User: Two sequences to work from.
Target, a YdbL family protein from Photobacterium leiognathi: MALTLQQAKQQGLIGEANTGYVASVQSEPTAQVKQLVDDTNQKRKLGYQQISQQNNMSIEEVTALGRAKAKQKTLPGYYFQTKTGEWIKK
Starting binder, a 93-residue minibinder: DEEEEEEDEEDEEDEEKLVTLKLEALQRVARAKTPEEVEEIAEEYAAKVKNPKMKRSIKAFIRAFAGKPKDHLNAFLDFLFGIVDDEPEEELQ

Backbone model:
Amino acid sequence: MALTLQQAKQQGLIGEANTGYVASVQSEPTAQVKQLVDDTNQKRKLGYQQISQQNNMSIEEVTALGRAKAKQKTLPGYYFQTKTGEWIKK
Amino acid sequence: DEEEEEEDEEDEEDEEKLVTLKLEALQRVARAKTPEEVEEIAEEYAAKVKNPKMKRSIKAFIRAFAGKPKDHLNAFLDFLFGIVDDEPEEELQ
Repeated sequence: MALTLQQAKQQGLIGEANTGYVASVQSEPTAQVKQLVDDTNQKRKLGYQQISQQNNMSIEEVTALGRAKAKQKTLPGYYFQTKTGEWIKK
Repeated sequence: DEEEEEEDEEDEEDEEKLVTLKLEALQRVARAKTPEEVEEIAEEYAAKVKNPKMKRSIKAFIRAFAGKPKDHLNAFLDFLFGIVDDEPEEELQ
């Protein structure tokens, strides 16, 4: 594997979006970055769905909790997306 | 009949505050041993917000965990703590 999720985040290529998922910070991601985003989000979506079912919570509420936690855990120097869609380096 | 609030769109800060409080409350509820403790937590967290809609939301959220198996809540917390670092698993051999 040439590029890990941690490396992509460290390089500013991927960040925590305002959707509760990761996204490319750049408008034209490489195929490698796009694959990392898709793979990460597939796992995250399955997790949200499982938690929603187990706790009888809406997927929207679970995803909002995930979004807030992901922003909270974003390390200094890494990107997160504001509610207006702007990318900010923490 | 829901009482109308003069809040057409909450700023991300206010809504993020509510969700952050819910995250904190989950950890408190996971350690609660009685329904009475859960109710005390619900009232404690409701007092941390001013908006009546948000007070109702956080109380309902906390109360929903009264009497639920702790395994479900612990799985929820485990998921949240790991959410940022979902690396693709490397194939060995």
Where does the binder sit?

Reply: Mostly against target helices, using its own helices 1, 3 and 4. Binder V19, L23, F61, F76 and F79 cover a greasy patch that includes target I51, M57, L65 and A68. Around it lies a basic rim, with target K69, K71 and K73; binder E16 forms a salt bridge with K71. Binder I83 and V84 extend the contact toward target R44 and K9. Structures and outcomes here are all computed: each result is a forecast of how binding changes, and no experiment stands behind it.

User: Start with L23→F, K68→R and F79→I together.

Reply: This design ranks far worse, so the starting binder remains the running best. L23 in helix 1 packs on target L65, A68 and K69; F79 in helix 4 covers G47, Y48 and I51; K68, in a loop, hydrogen-bonds to the backbone of N55. The model finds no trustworthy placement for the variant, so its new contacts can't be read, and the three mutations can't be told apart.

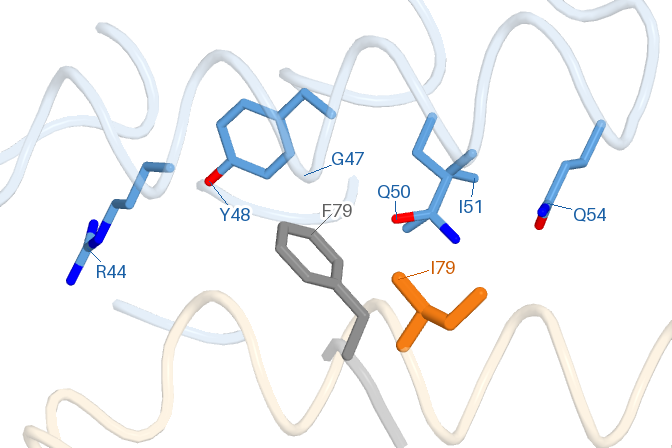
Close-up of F79→I near target R44, G47, Y48, Q50, I51 and Q54, with the old side chain gray, the new one orange and the target's residues blue. Each close-up shows one of several predicted models, with close polar atoms joined by dashes; the text goes by what most predictions agree on, which may be fewer bonds.

User: Now L23→R alone.

Reply: Predicted affinity decreases sharply, and the running best stands. L23's packing on target L65, A68 and K69 gives way to a hydrogen bond from R23 to Q72. The binder also shifts: E15 gains a salt bridge with target R67, but F61 loses M57, F79 loses G47 and L80 loses K69. A likely reason is that a charged side chain is a poor substitute for a greasy one against L65 and A68.

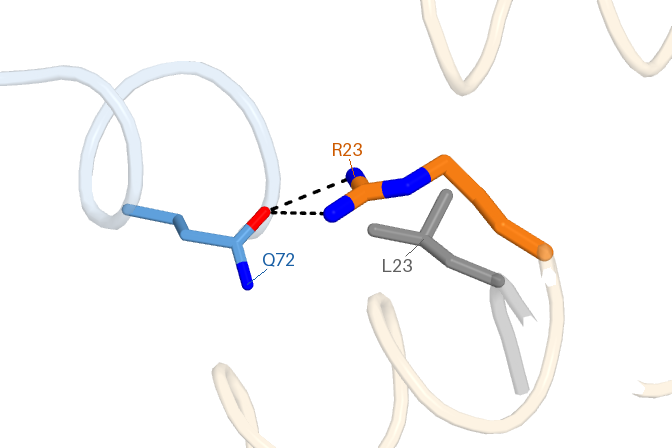
Close-up of L23→R near target Q72, with the old binder laid onto the new pose.

User: And F61→H, in helix 3?

Reply: It underperforms the running best in silico, which is therefore kept. F61 packs on target M57 and L65; H61 only grazes L65. Nearby, L23 loses L65 and K22 loses its salt bridge with target E61, while F65 picks up M57. Histidine is smaller and more polar than phenylalanine, which probably suits this greasy spot less well.

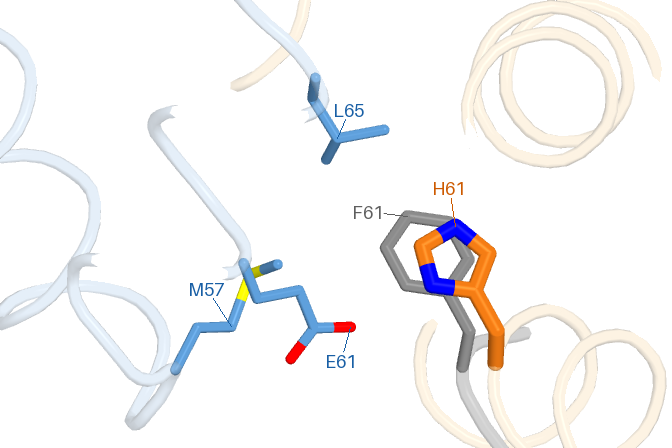
Close-up of F61→H near target M57, E61 and L65.

User: Next, E16→L, V19→Y and D86→W in one design.

Reply: The model makes this design far less likely to bind, and it is set aside. E16 and V19 share helix 1: E16 pairs with target K71, and V19 packs on L65 and A68. D86, in a loop, lightly touches L5, T40 and R44. No reliable pose emerges for the variant. Leucine can't form E16's salt bridge, which may contribute, but the mutations come as a set and none can be singled out.

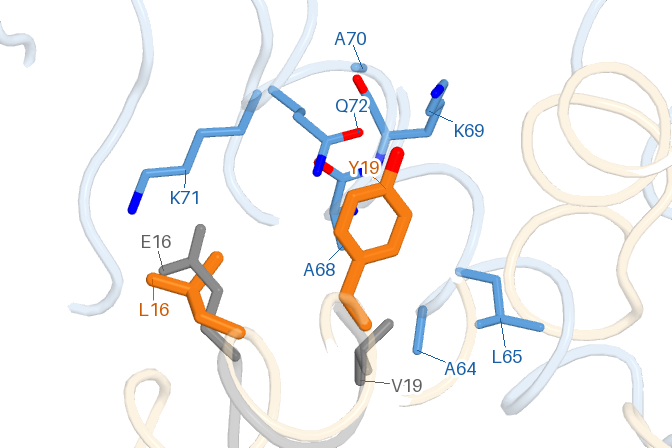
Close-up of V19→Y and E16→L near target A64, L65, A68, K69, A70, K71 and Q72, with the variant laid onto the earlier design's pose.

User: What about E12→K, F76→Y and L80→F?

Reply: Binding is predicted to be badly impaired, so the running best doesn't change. F76 in helix 4 packs on target I51, M57 and L65, and L80 in the same helix packs on K69. E12, in helix 1, has only a passing contact with K83. Tyrosine would bring a polar hydroxyl to F76's greasy surroundings, a possible cost, but with no dependable pose the blame can't be divided.

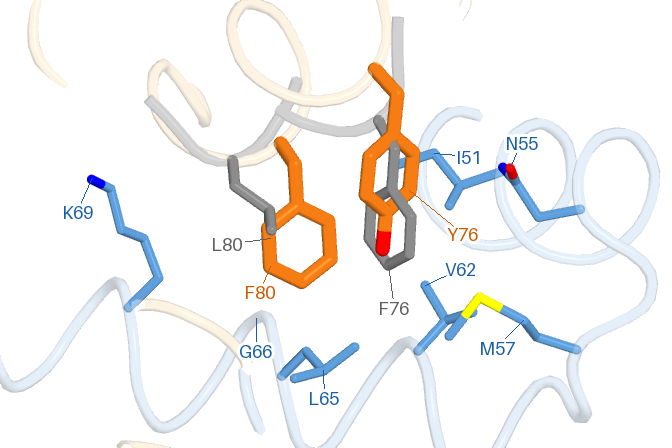
Close-up of F76→Y and L80→F near target I51, N55, M57, V62, L65, G66 and K69.

User: Then D11→T, H72→N and E87→N.

Reply: This design ranks about level with the running best, which is retained. D11 has no lasting contact before or after. N72 keeps H72's hydrogen bond to the backbone of target Q54. The visible change is at loop residue E87: its side chain hydrogen-bonds to the backbone of L5 and Q6, its own backbone bonds to K43, and N87 has none of this. The contacts don't explain why that loss costs so little; E87's bonds may simply matter less than they appear to.

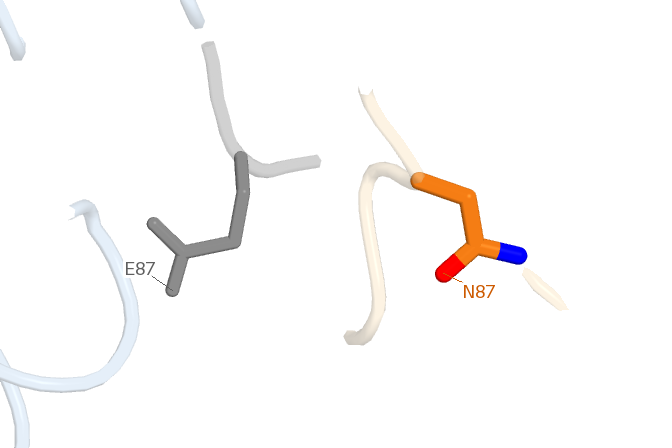
Close-up of E87→N, with the old binder laid onto the new pose and no target residue close enough to be drawn.

User: L23→N, A75→D and I83→V together?

Reply: Far worse in rank, so nothing is carried forward. L23 has the greasy contacts described earlier. I83, in helix 4, packs on target R44, Y48, G66, K69 and A70, and its backbone hydrogen-bonds to R44. A75 just brushes I51 and Q54. The variant has no pose worth reading. Placing polar N23 and charged D75 near greasy residues is a plausible problem, though the design doesn't show which mutation matters most.

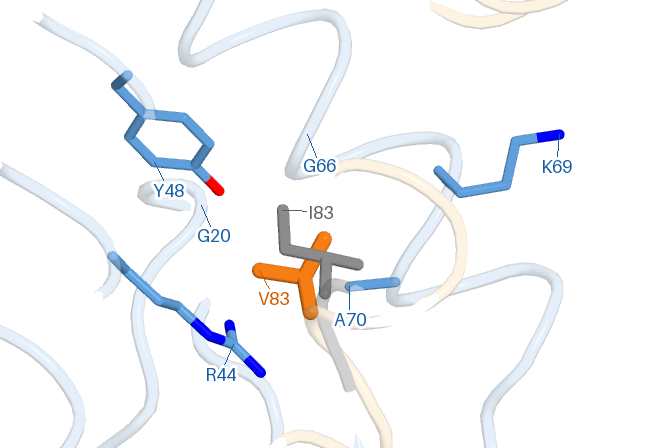
Close-up of I83→V near target G20, R44, Y48, G66, K69 and A70.

User: Try K68→D, L80→F and E90→L.

Reply: Predicted affinity drops by a large margin, and the running best holds. K68's hydrogen bond to the backbone of target N55 and L80's packing on K69 are the contacts at stake; E90, in a loop, has no steady one. K68→D reverses a charge and L80→F adds bulk, but the model commits to no pose, so the cause stays open.

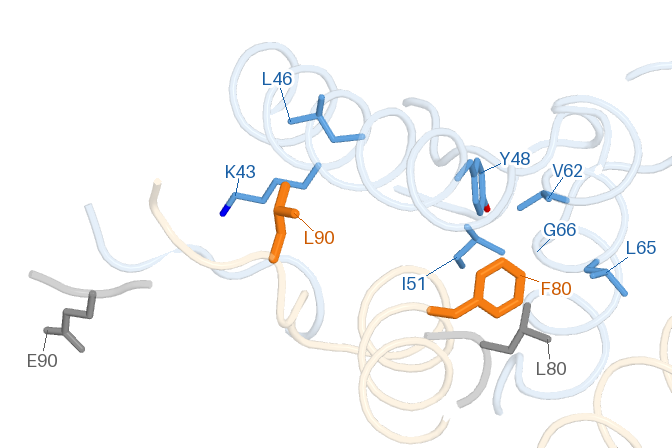
Close-up of L80→F and E90→L near target K43, L46, Y48, I51, V62, L65 and G66.

User: Now F79→K, F81→D and E91→I, all near the C-terminal end.

Reply: This one outperforms the running best in silico and replaces it. K79 gives up target G47 and Y48, keeps I51, and gains packing and a hydrogen bond with Q50. F81 packs on K69; D81 packs on both K69 and K73 and forms salt bridges with them, while its backbone keeps its bond to K73. I91, like E91, has no lasting contact. The binder shifts, and K68 and H72 lose their hydrogen bonds. An acid between two lysines is a sensible match, though the gain belongs to the set.

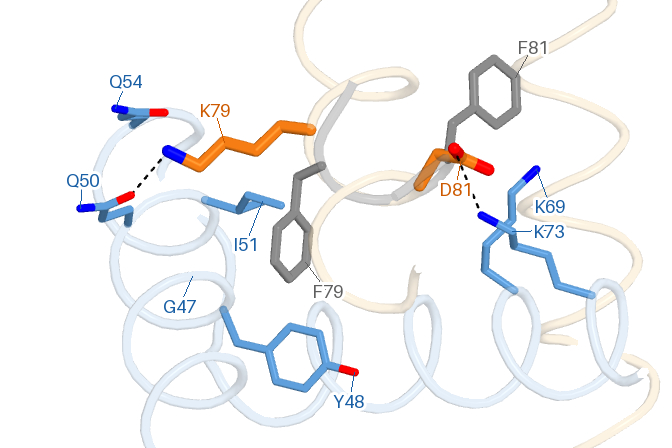
Close-up of F79→K and F81→D near target G47, Y48, Q50, I51, Q54, K69 and K73.

User: On that new running best, E12→P alone.

Reply: Hardly any difference is predicted, and the running best is kept. E12 has no steady target contact in this pose, and P12 merely grazes K83. With so little at stake there, a neutral result is unsurprising.

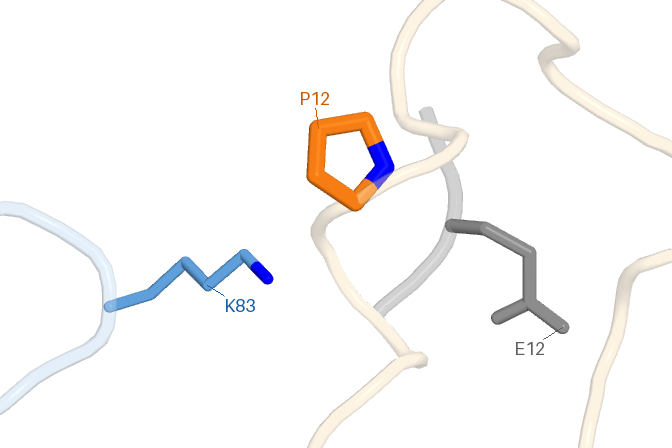
Close-up of E12→P near target K83, with the old binder laid onto the new pose.

User: K68→V, I83→A and D85→P?

Reply: The design is less likely to bind, by the model, and isn't adopted. I83 now packs on target R44, G47, Y48 and I51; A83 keeps only Y48. D85 loses its salt bridge with K73 on becoming proline, and V68 loses a slight touch on N55. Alanine is probably too small to fill I83's place, but the three mutations share the result.

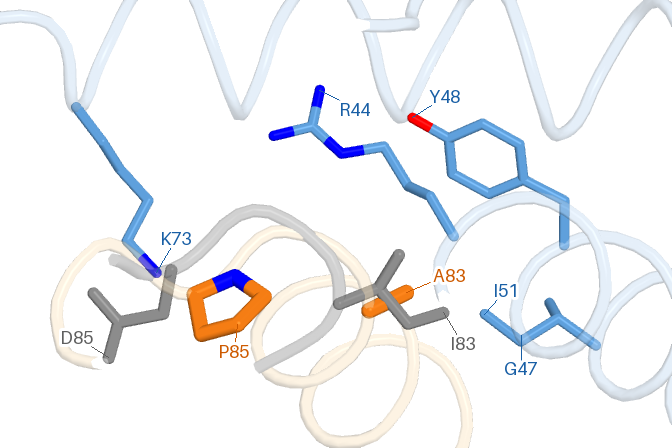
Close-up of I83→A and D85→P near target R44, G47, Y48, I51 and K73.

User: And T20→L, D81→W and I83→Y?

Reply: Much worse in the ranking; the running best is unchanged. L20 does gain packing on target A68. W81 still packs on K69 and K73 but has no charge to pair with them, and Y83 keeps G47 and I51 while losing R44 and Y48. The lost salt bridges are a likely part of the cost, though not one this set can isolate.

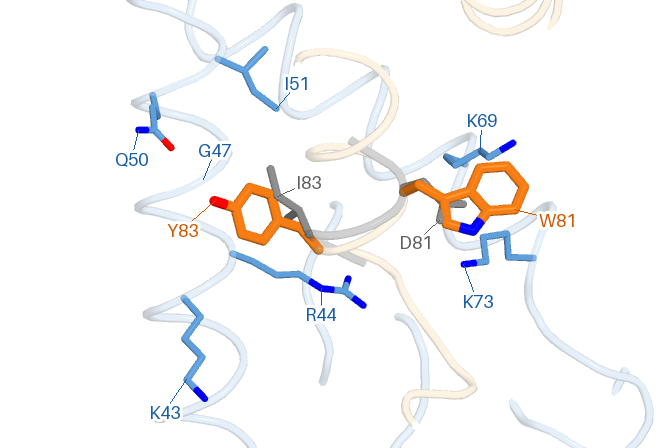
Close-up of I83→Y and D81→W near target K43, R44, G47, Q50, I51, K69 and K73.

User: K68→Y, K79→N and D81→W, then.

Reply: Binding is predicted to be impaired, so this design is dropped. Y68 packs on target N55 and hydrogen-bonds to it, a real gain in contact. Against that, N79 loses Q50, and W81 loses K73 along with both salt bridges. Tryptophan's lack of charge again looks unhelpful beside lysines, but the share of each mutation is unknown.

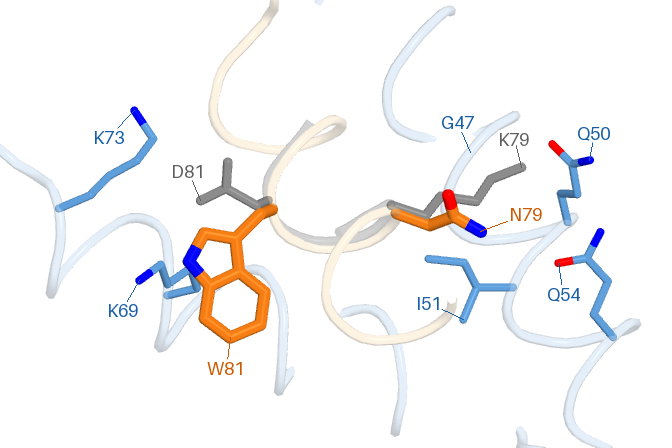
Close-up of D81→W and K79→N near target G47, Q50, I51, Q54, K69 and K73.

User: A66→G alone, in helix 3?

Reply: Predicted affinity increases, and this becomes the running best. Residue 66 touches nothing on the target before or after. Elsewhere, V84 gains a backbone hydrogen bond to R44 and packing on K73, and D86 reaches T40; F61 loses M57 and E61, and D81 loses its backbone bond to K73. Those mixed changes don't clearly explain the gain.

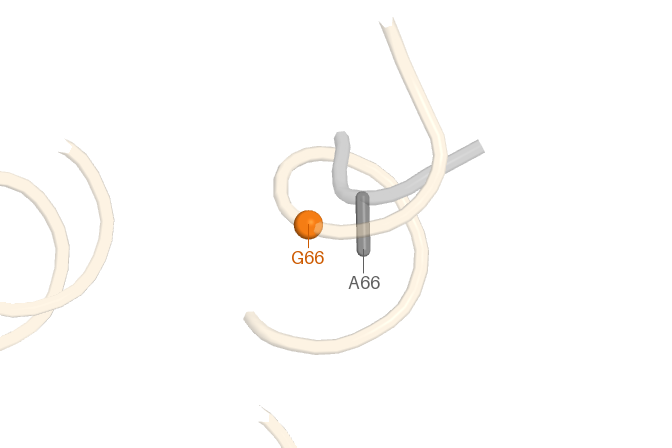
Close-up of A66→G, with no target residue close enough to be drawn.

User: L23→R again, this time on the current running best.

Reply: It ranks far worse here too, and the running best stays. L23 packs on target A68 and K69. R23 keeps K69 and adds a hydrogen bond to Q72, but loses A68 and brings its positive charge close to K69's. That repulsion, plus the lost greasy contact, is the probable reason.

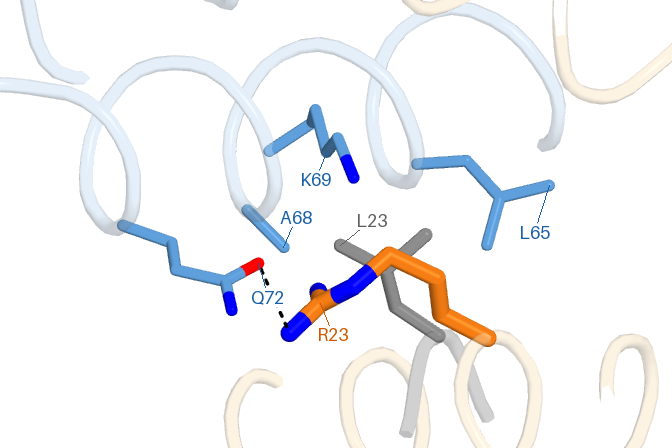
Close-up of L23→R near target L65, A68, K69 and Q72.

User: And I83→S alone?

Reply: The model predicts a large loss of binding, so I83 stays. Its packing on target R44, G47, Y48 and I51 vanishes, and S83 makes no steady contact. The binder shifts: L23 gains L65, but F76 loses N55 and M57, and K79 loses I51. Serine is small and polar, so it probably can't replace isoleucine's greasy bulk.

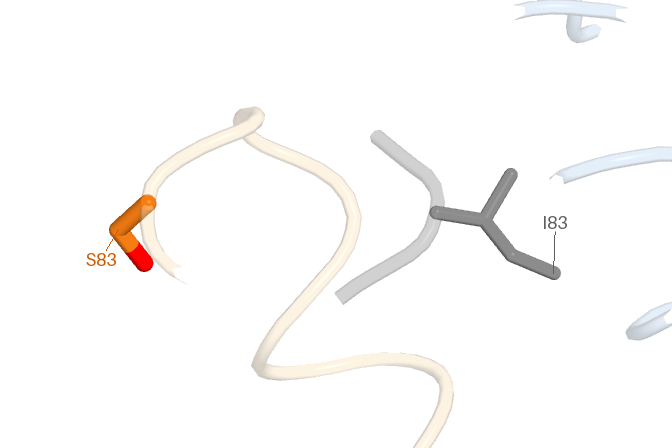
Close-up of I83→S, with the old binder laid onto the new pose and no target residue close enough to be drawn.

User: Which design is best overall, and what holds it in place?

Reply: The one carrying F79→K, F81→D, E91→I and A66→G, which ranks far better than the start.
Final binder: DEEEEEEDEEDEEDEEKLVTLKLEALQRVARAKTPEEVEEIAEEYAAKVKNPKMKRSIKAFIRAFGGKPKDHLNAFLDKLDGIVDDEPEEILQ
Its modelled interface is confident. V19, L23, F61, F76 and L80 cover the greasy patch, and I83 packs on target R44, G47, Y48 and I51. Around them, E16 pairs with R67 and K71, D81 with K69 and K73, D85 with K73, and D86 with K9 and R44.

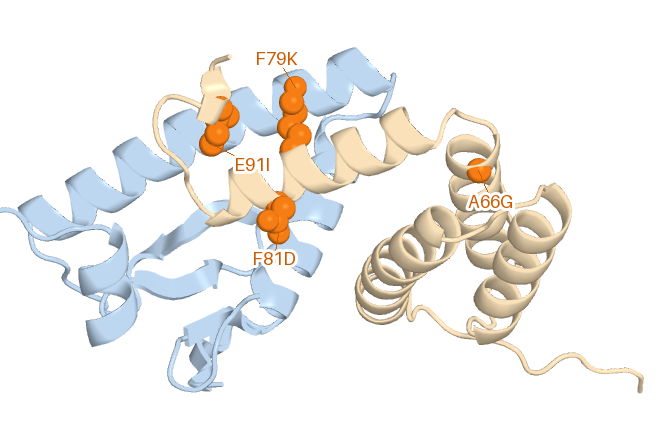
The whole final complex, target pale blue and binder pale orange, with the side chains that differ from the start as orange spheres.

User: So what does this target want from a binder?

Reply: The predictions favor a greasy core with acids around it. Position 23 wants leucine: arginine fails badly there twice on its own, and phenylalanine and asparagine appear only in designs that rank far worse. Position 83 wants isoleucine: serine alone is very costly, and valine, alanine and tyrosine all sit in losing sets. Position 61 prefers phenylalanine to histidine. F76 and L80 look worth keeping, on weaker evidence, since their replacements were tried only in company.

On the basic rim, aspartate at 81 faces K69 and K73. It arrived in a winning set, and both sets that swap it for tryptophan lose. Lysine at 79 came in that same set, so its own share is unproven. E16, D85 and D86 also pair with basic residues, but no single mutation tests them.

Positions 11, 12, 72 and 87 look more forgiving, at least for the threonine, proline and asparagines tried there. Glycine at 66 helps without touching the target, a reminder that contacts don't explain everything. What to avoid, on these predictions, is polar or charged side chains in the greasy core, positive charge beside the target's lysines, and the loss of acids that pair with them.